The target was Protein FAM136A-like isoform X1 from Psyllidae, possibly a single domain of it: MGEAANQKINNAVMKIMVDIDKQFLRKMQADMHRCSVKCCENKDATMEGVQECLEVCSAPFMRAQKYLQMEFEQYQTRLQRCVLDCNDEIKDKMGVNPKQSDMDAYTRQFESCAEKCVDKHIALLPTLFQKIKKYLSDNSSY

The starting design was a 65-residue minibinder: MSEEEKKKKKERLKRAIKEHNEEVKEAVDKLASSGSSYSIKSIIRIILENTVEVIIKLVKEFFFL

The two are predicted to dock like this:
């Protein structure tokens, strides 16, 4: 039940990540490596100079990584809050001394609410994907 | 279940979720240093993996079981 919901979200997001890789990340990674080769080929640079050069070469790719991490951390936080709000809602229905015979029903209600959270957040992914594409298009260089 | 007991269960749930989120962040930070598109995919997978399952499990453990 929670495993199936996790799988649904992971599958949807990983499809987006394949597209982001093909459209942006792989090209940025290739650019980083070509830049890095030139850093290492500079026979006149000190060891520290080469390291600084490599860091400059990696900046666009690392910036993209940090942005993606931030966006999906925010996504995860919203999803987590949604599920916890389900818990709060069901607790309010249970009251102080719920009957043991009703506990299975409350559990099913919580699980149903959590599944709606999953579906809602999957529905947000096309919008999130457009936001990510815009950022990466605007920030893929330098 | 008294109001005090419900408050204690809510605080224990919050702590368990915080501990889980900290474990995820540590794993993400370790991968963030590698600098590849595969690492980015792995970071995103770790952030999302077990999010719903872990929260449902913890809620059930502290409030329904």
């Amino acid at each position: 039940m929670g495993e199936a919901a996790n799988q649904k979200i992971n599958n949807a997001v990983m499809k987006i990540m394949v597209d982001i890789d093909k459209q942006f990340l792989r090209k940025m990674q290739a650019d980083m490596h070509r830049c890095s080769v030139k850093c290492c080929e500079n026979k006149d640079a000190t060891m520290e100079g080469v390291q600084e050069c490599l860091e400059v070469c990696s900046a666009p790719f690392m910036r993209a990584q940090k942005y993606l991490q931030m966006e999906f951390e925010q996504y995860q936080t919203r999803l987590q809050r949604c599920v916890l709000d389900c818990n709060d809602e069901i607790k309010d229905k249970m009251g102080v001394n719920p009957k043991q015979s009703d506990m299975d029903a409350y559990t099913r209600q919580f699980e149903s609410c959590a599944e709606k959270c999953v579906d809602k957040h999957i529905a947000l992914l096309p919008t999130l994907f457009q936001k990510i594409k815009k950022y990466l298009s605007d920030n893929s260089s330098y | 279940m008294s109001e005090e007991e419900k408050k204690k269960k809510k605080e224990r749930l919050k702590r368990a979720i915080k501990e889980h989120n900290e474990e995820v962040k540590e794993a993400v930070d370790k991968l963030a240093s590698s600098g590849s598109s595969y690492s980015i995919k792995s970071i995103i997978r770790i952030i999302l993996e077990n999010t719903v399952e872990v929260i449902i499990k913890l809620v059930k453990e502290f409030f329904f079981l």

The site ran along the target's helices. Binder helix 2 lay against a hydrophobic patch that included target Met14, Met17, Leu25, Phe61, Leu68 and Phe72. Helix 3 and the tail stretched from target Asn6, past Leu79 and Val83, to Met94 and Phe110, while helix 1 met polar residues such as target Gln65 and Gln80. All structures and binding effects described here came from computation, not measurement. Each variant was made from the parent sequence, meaning the best design up to that point.

## Variant 1

The edits were Leu13Thr, Val28Asp, Ser37Thr and Ile40Thr. Leu13 had grazed target Leu84 and Asn87, Val28 had rested on Gln69, Ser37 had hydrogen-bonded to Asp21 and Gln29, and Ile40 had nestled among Leu25, Phe61, Gln65 and Leu68.

Together they appeared highly detrimental to predicted binding. No reliable complex emerged, though polar replacements for Val28 and Ile40 plausibly weakened the packing.

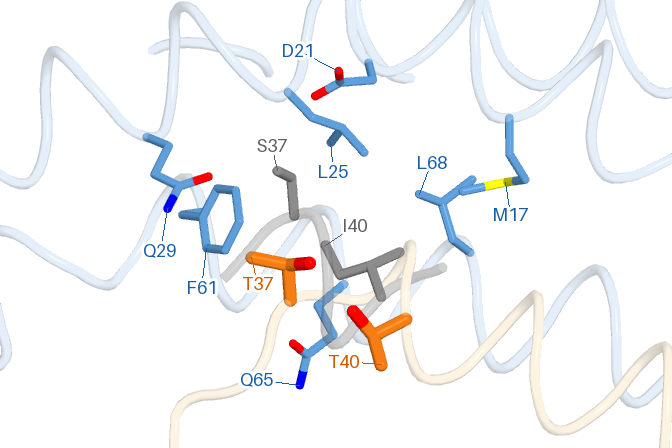
Ile40Thr and Ser37Thr are laid onto the earlier design's pose near target Asp21, Leu25, Gln29 and Phe61, with old side chains gray, new ones orange and target residues blue. Here and below, any dashes link polar atoms that lie close in one sampled model; the description keeps to bonds found in a majority of the models.

## Variant 2

This variant combined Ala32Lys, Ile47Tyr, Ile55Val and Val59Ala. The Ala32 backbone had bonded to target Gln65. Ile47 had touched target Gln69, Glu73 and Gln76, Ile55 had covered Gln80, Val83 and Leu84, and Val59 had met Asn87 and Phe110.

Modelled with the target, it seemed a far weaker binder and could not be placed with confidence. Shortening two helix 3 side chains may have left gaps, but no edit could be singled out.

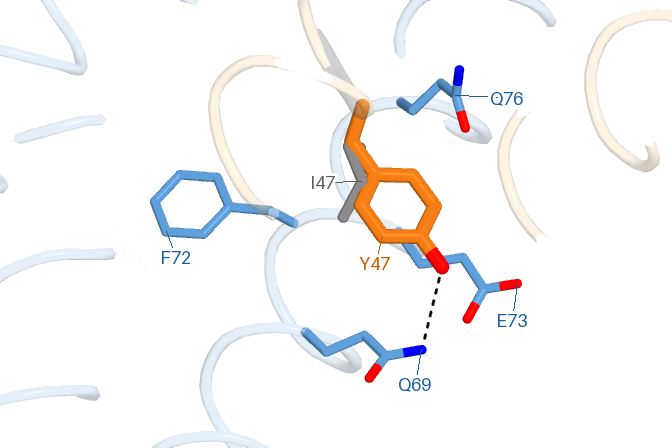
Ile47Tyr is shown beside target Gln69, Phe72, Glu73 and Gln76.

## Variant 3

Glu49Gly, Val52Phe, Ile55Leu and Ile56Val altered helix 3 and the loop before it. Glu49 had brushed target Asn6 and Asn10, while Val52 had touched Leu79 and Val118 and bonded through its backbone to Asn6. Ile55 had covered target Gln80, Val83 and Leu84, and Ile56 had met Phe110 and Ala114.

Compared with the parent sequence, this binder showed a gain in predicted affinity, and all four edits were carried forward. Phe52 kept the valine's contacts and added packing against target Gly2, Ala5, Asn6, Val83 and Ala114. The Gly49 backbone bonded to target Asn6 and Asn10, and the Ile47 and Leu48 backbones to Gln76. Leu55 gave up target Leu84, and Val56 gave up Ala114. The ring probably filled spare room while flexible glycine let the loop settle closer, although the edits were not tested separately.

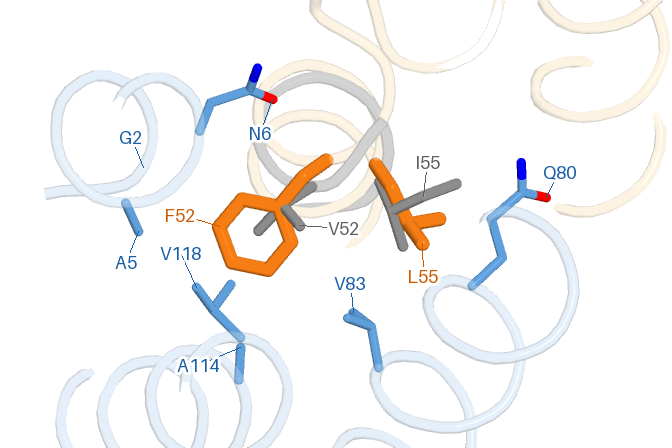
Val52Phe and Ile55Leu are shown with target Ala5, Asn6, Gln80, Val83, Ala114 and Val118.

## Variant 4

Next came Asn21Pro, Phe52His, Glu53Lys and Phe64Tyr. Asn21 had bonded to target Gln80, Phe52 had filled the space around Leu79 and Val118, Glu53 had lain near Glu3, and Phe64 had sat among Ile90, Met94, Met103, Tyr106, Thr107 and Phe110.

With these edits applied, binding was predicted to fall sharply, and no dependable pose was found. Proline may have disrupted helix 1, and histidine may have been too polar for the pocket around position 52.

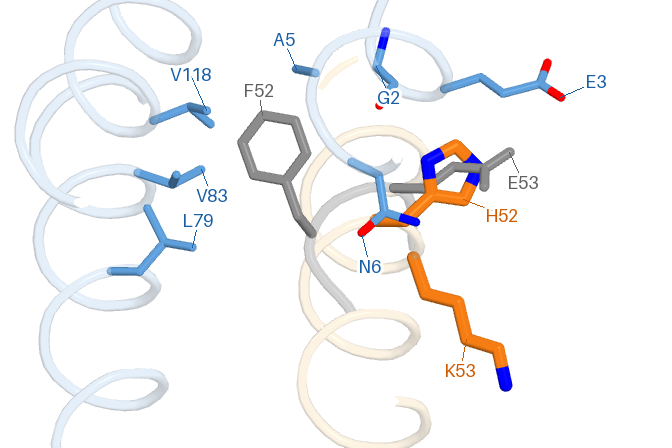
Phe52His and Glu53Lys are shown near target Glu3, Asn6, Leu79 and Val118.

## Variant 5

Asn21Ser changed the residue bonded to target Gln80, and Val59Ala the one resting on target Asn87 and Phe110.

The variant's affinity was estimated to be far lower than that of the parent sequence, and its placement was uncertain. Both side chains were shorter, so either might have failed to reach its partners.

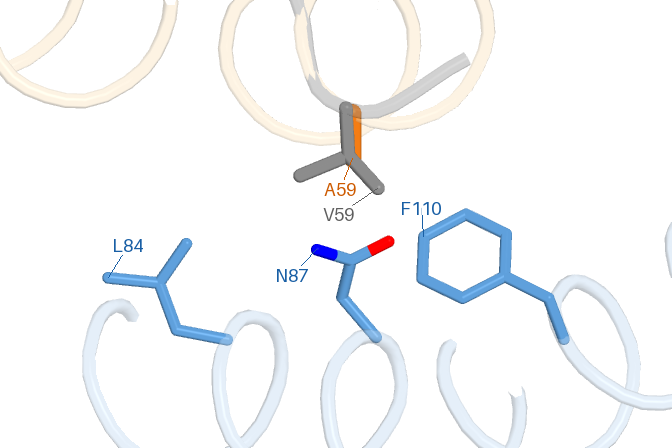
Val59Ala is shown with target Leu84, Asn87 and Phe110.

## Variant 6

The edits were Ile44Val and Phe63Met. Ile44 had pressed against target Met14, Met17, Leu68 and Phe72, and Phe63 against Lys91.

The pair appeared beneficial to predicted binding and joined the parent sequence. Val44 released only target Leu68, which binder Ile40 now touched, as it had in the starting design. Met63 only skimmed the target, and binder Phe64 lost target Thr107. The smaller valine may have let helix 2 seat more comfortably, but the contacts did not clearly explain the gain.

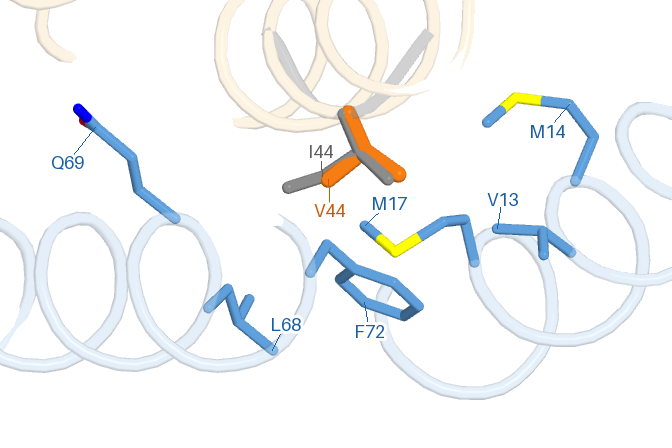
Ile44Val is shown among target Met14, Met17, Leu68 and Phe72.

## Variant 7

This variant carried Met1Phe, Ser34His, Ile47Tyr and Leu55Ile. Met1 had grazed target Val96 and Asn97, and Ser34 had no lasting partner. Ile47 had touched target Gln69, Phe72 and Glu73, with a backbone bond to Gln76, and Leu55 had covered Gln80 and Val83.

In the modelled complex it seemed a much weaker binder. Tyr47 lost target Gln69 and the bond to Gln76, and binder Leu48 and Phe52 lost their backbone bonds too. Contacts at the other edited positions were unchanged, suggesting, without proving, that the bulky tyrosine displaced this stretch.

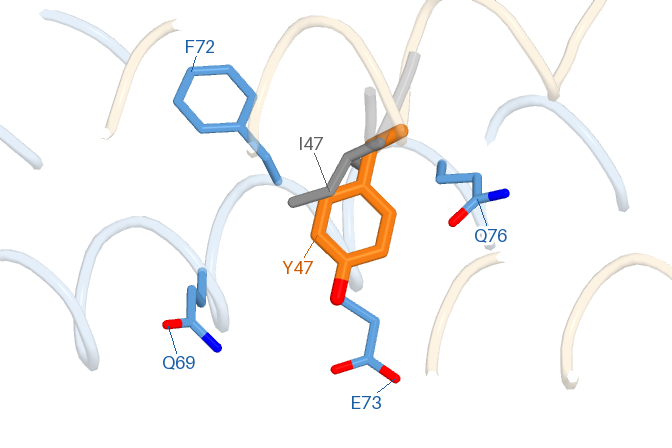
Ile47Tyr is drawn with target Gln69, Phe72, Glu73 and Gln76.

## Variant 8

Ser39Thr, Ile40Trp, Ile47Ser and Val56Phe came together. Ser39 had brushed target Gln65, Ile40 had occupied the pocket by Leu25 and Phe61, Ile47 had lain across Gln69, Phe72 and Glu73, and Val56 had met Phe110.

Relative to the parent sequence, the binder showed a large loss of computed affinity and had no trustworthy pose. The new rings may have crowded the interface, while serine offered little surface for packing.

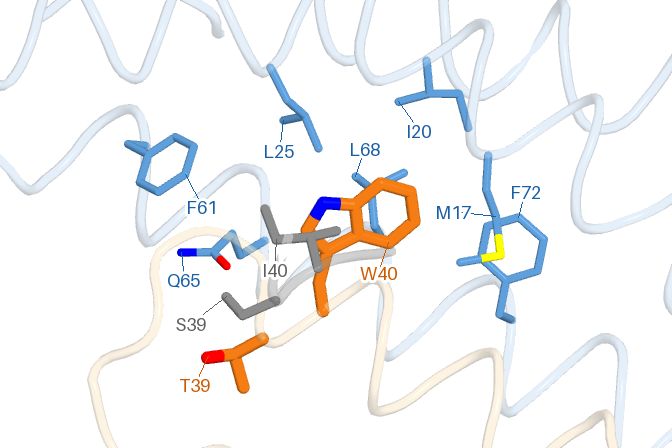
Ile40Trp and Ser39Thr are shown near target Leu25, Phe61, Gln65 and Leu68.

## Variant 9

Leu48Phe was paired with Glu53Leu. Leu48 had touched target Asn10, Val13 and Tyr75, with a backbone bond to Gln76. Glu53 had bonded through its backbone to target Asn6 and sat beside the similarly charged Glu3.

With both edits, binding was expected to drop steeply. Phe48 traded target Asn10 for packing on Phe72 and Gln76, both backbone bonds disappeared, and binder Ile40 lost target Leu25 and Phe61. The ring may have shifted helix 2, outweighing any relief of charge repulsion.

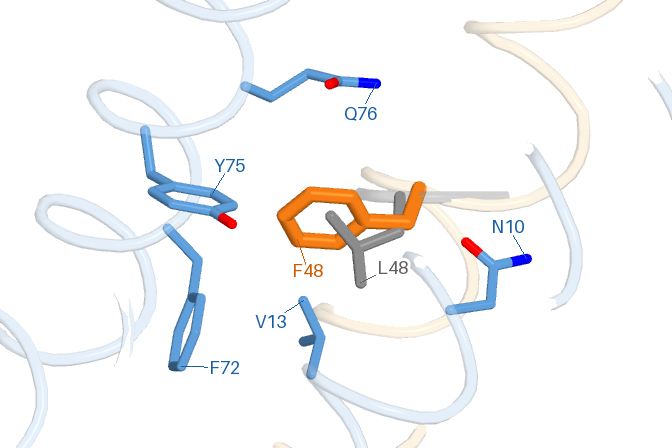
Leu48Phe is shown with target Asn10, Val13, Phe72, Tyr75 and Gln76.

## Variant 10

Here Ile40Met accompanied Leu48Phe. Ile40 had contacted target Leu25, Phe61, Gln65 and Leu68, and Leu48 had contacted Asn10, Val13 and Tyr75.

Affinity was estimated to be lower than that of the parent sequence. Met40 reached target Met17 and Gln69 but left Phe61, and Phe48 again lacked the backbone bond to Gln76. The repeat suggested that phenylalanine fitted poorly at 48, though it was never tried alone.

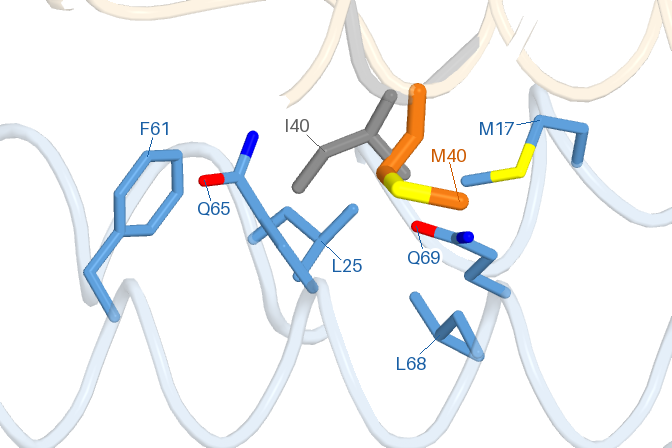
Ile40Met is shown among target Met17, Leu25, Phe61, Leu68 and Gln69.

## Variant 11

The edits were Ser36Leu, Ile40Leu, Phe52Asn and Val59Leu. Ser36 had skimmed target Gln29 and Phe61, Ile40 had sat by Leu25 and Leu68, Phe52 had spanned Ala5, Val83 and Val118, and Val59 had met Asn87 and Phe110.

The set appeared severely detrimental to modelled binding and gave no convincing complex. Replacing the well-packed Phe52 ring with a small amide was one likely cause.

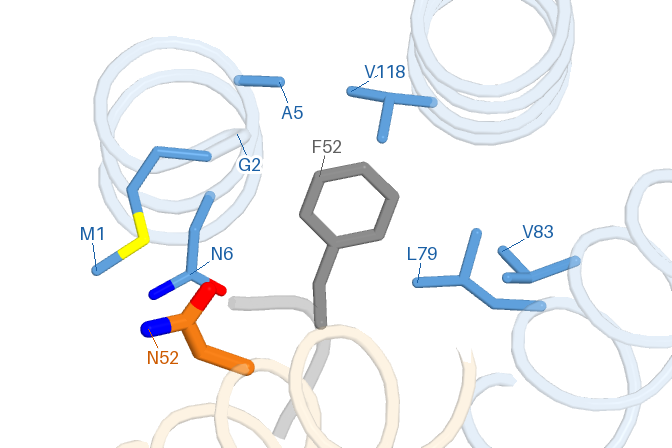
Phe52Asn is shown with target Ala5, Asn6, Leu79, Val83 and Val118.

## Variant 12

Ala32Leu changed a residue whose backbone had bonded to target Gln65, and Ile47His one that had lain on target Gln69, Phe72 and Glu73.

Modelled in complex, this seemed a far weaker binder. Leu32 lost the bond and only grazed target Gln69. His47 hydrogen-bonded to target Gln76 but packed against Glu73 alone, so a polar ring perhaps could not supply isoleucine's hydrophobic contact.

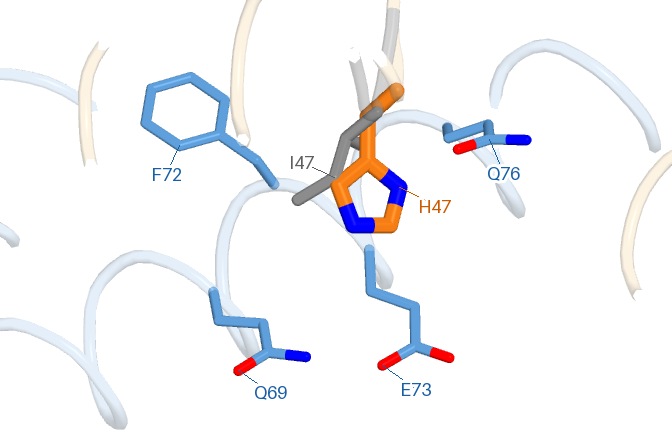
Ile47His is shown beside target Gln69, Phe72, Glu73 and Gln76.

## Variant 13

This variant joined Ile40Met with Leu48Lys. Ile40 had filled the pocket by target Leu25 and Phe61, and Leu48 had rested on Asn10, Val13 and Tyr75.

Against the parent sequence, it showed a large loss of predicted affinity, with no reliable placement. Met40 had allowed a pose in variant 10, so suspicion fell on the charged lysine in a largely nonpolar spot.

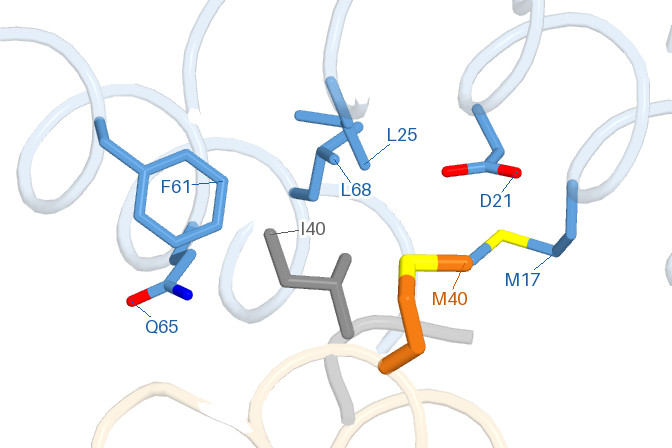
Ile40Met is drawn with target Met17, Asp21, Leu25, Phe61 and Leu68.

## Variant 14

The edits were Ser37Trp and Glu53His. Ser37 had hydrogen-bonded to target Gln29 and touched Phe61, while Glu53 had contacted Gly2, Glu3 and Asn6.

Once they were applied, computed binding went down sharply. Trp37 lay on target Met32 and His33 with no bonds to Gln29, and His53 retained only Asn6. Tryptophan was probably too large for serine's place at the start of helix 2, though His53 may have contributed.

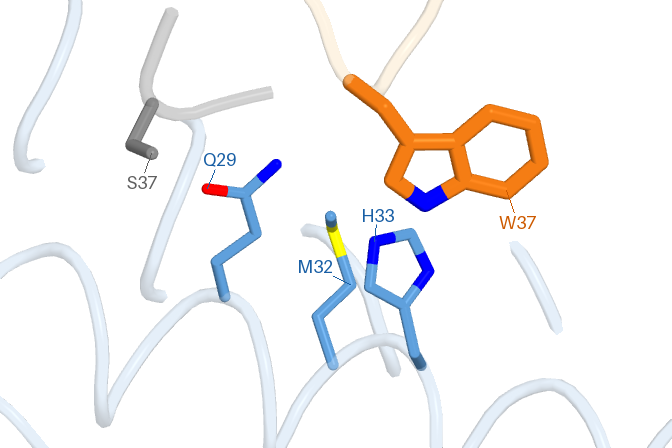
Ser37Trp is shown near target Gln29, Met32 and His33, with the old binder laid onto the new pose.

## Variant 15

Lys6Glu, Lys10Tyr, Lys41Leu and Arg45His each replaced a basic residue. Lys6 had brushed target Gly95 and Val96, Lys10 had no stable contact, and Lys41 and Arg45 had leaned on target Met14.

The estimated affinity was below that of the parent sequence. Glu6 formed a salt bridge with target Lys91 and Leu41 added Met17, but Tyr10 and His45 made only glancing contact. Binder Leu48 lost target Asn10 and its backbone bond to Gln76, and those central losses may have outweighed the gains.

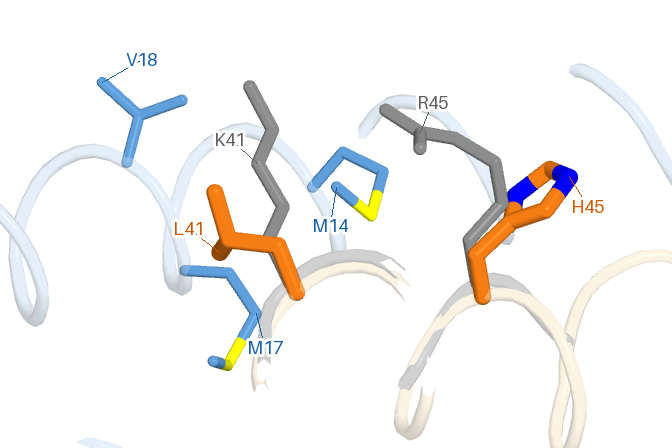
Lys41Leu and Arg45His are shown with target Met14, Met17 and Val18.

## Variant 16

This variant carried Val28Ile, Ser34Phe, Val56Glu and Phe64Met. Ser34 had no regular partner, Val28 had touched target Gln69, Val56 had met Phe110, and Phe64 had sat among Ile90, Met94, Met103, Tyr106 and Phe110.

The combination appeared strongly detrimental to predicted binding. Glu56 made no lasting contact, and Met64 left the hydrophobic cluster, merely grazing target Lys91. Losing both holds on target Phe110 probably loosened this end of the binder.

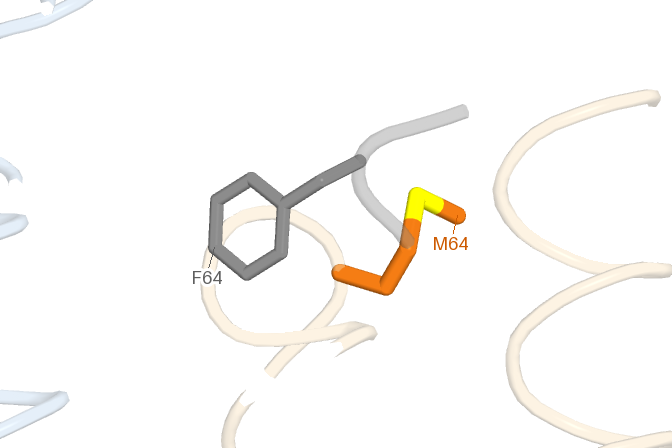
Phe64Met is shown with the old binder laid onto the new pose and no target residue close enough to draw.

## Variant 17

Ile47Tyr was paired with Leu55His. Ile47 had lain across target Gln69, Phe72 and Glu73, and Leu55 across Gln80 and Val83.

As modelled, the variant seemed a much weaker binder. Tyr47 lost target Gln69 and Phe72, while His55 gained a hydrogen bond to Gln80 but lost Val83. Binder Leu48 also lost its bond to target Gln76. New polar contacts apparently did not repay the lost packing.

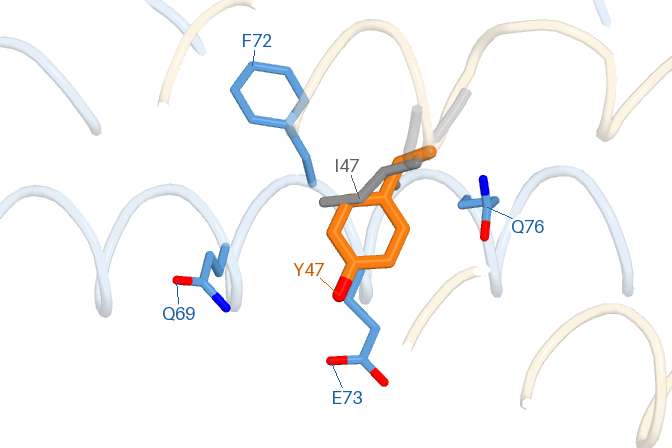
Ile47Tyr is shown near target Gln69, Phe72, Glu73 and Gln76.

## Variant 18

The edits were Met63Glu and Phe64Tyr. Met63 had lightly touched target Asn87, Lys91, Met94 and Met103, and Phe64 had occupied the cluster around Ile90 and Phe110.

Affinity was estimated to be close to that of the parent sequence, which was retained. Glu63 formed a salt bridge with target Lys91, and Tyr64 kept the ring's packing while bonding to Asn87. The cost of drawing these polar groups out of water may have offset their new bonds.

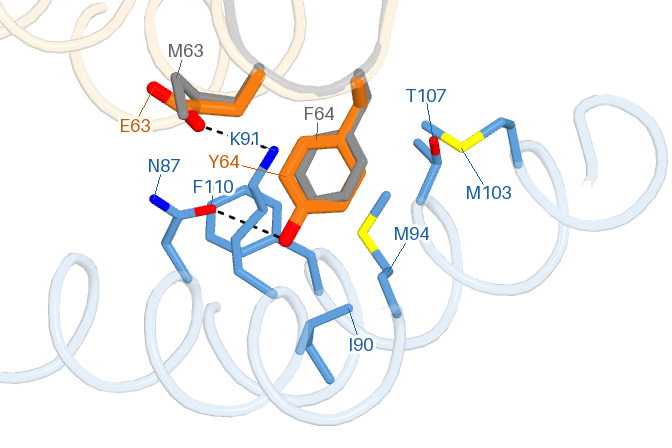
Phe64Tyr and Met63Glu are shown with target Asn87, Ile90, Lys91, Met94 and Phe110.

## The resulting design

The best design was variant 6, which carried Ile44Val, Glu49Gly, Val52Phe, Ile55Leu, Ile56Val and Phe63Met. It was predicted to bind far better than the starting design, with a confidently modelled interface.

Its sequence was: MSEEEKKKKKERLKRAIKEHNEEVKEAVDKLASSGSSYSIKSIVRIILGNTFEVLVKLVKEFMFL

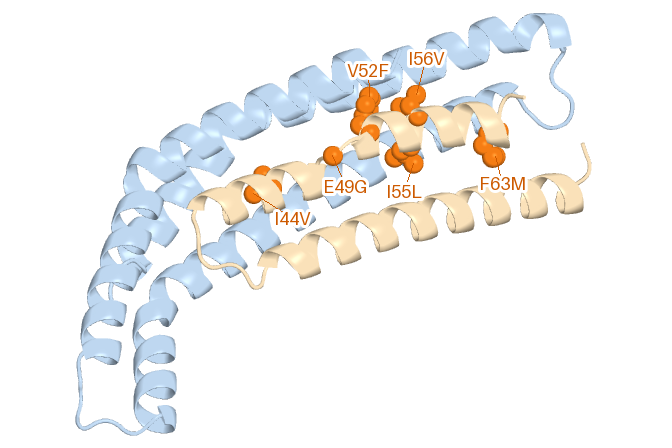
The whole final complex is shown with the target pale blue, the binder pale orange and side chains that differ from the start as orange spheres.

The predictions favored closely fitted hydrophobic side chains along binder helices 2 and 3, although edits always came in groups, so each preference remained an inference. Aromatic rings suited two places: Phe52, amid target Leu79, Val83 and Val118, and phenylalanine or tyrosine at 64, amid target Ile90, Met94 and Phe110. Elsewhere the favored packing was aliphatic, with Ile40 on target Leu25 and Phe61, Val44 and Ile47 on Phe72, Leu48 on Val13 and Tyr75, Leu55 on Val83, and Val56 and Val59 on Phe110. Binder Ser37, Gly49 and Asn21 supplied hydrogen bonds to target Gln29, Asn6 and Asn10, and Gln80, respectively, as did the backbone at 47 and 48 to target Gln76.

The predictions disfavored variants with rings at binder positions 37, 40, 47 or 48, polar or charged side chains at 40, 47, 48, 52, 55 or 56, alanine at 59, or methionine at 64. Variants that added salt bridges to target Lys91 brought no net predicted gain, so the models pointed toward preserving snug packing and the central backbone bonds before adding polar contacts at the edge.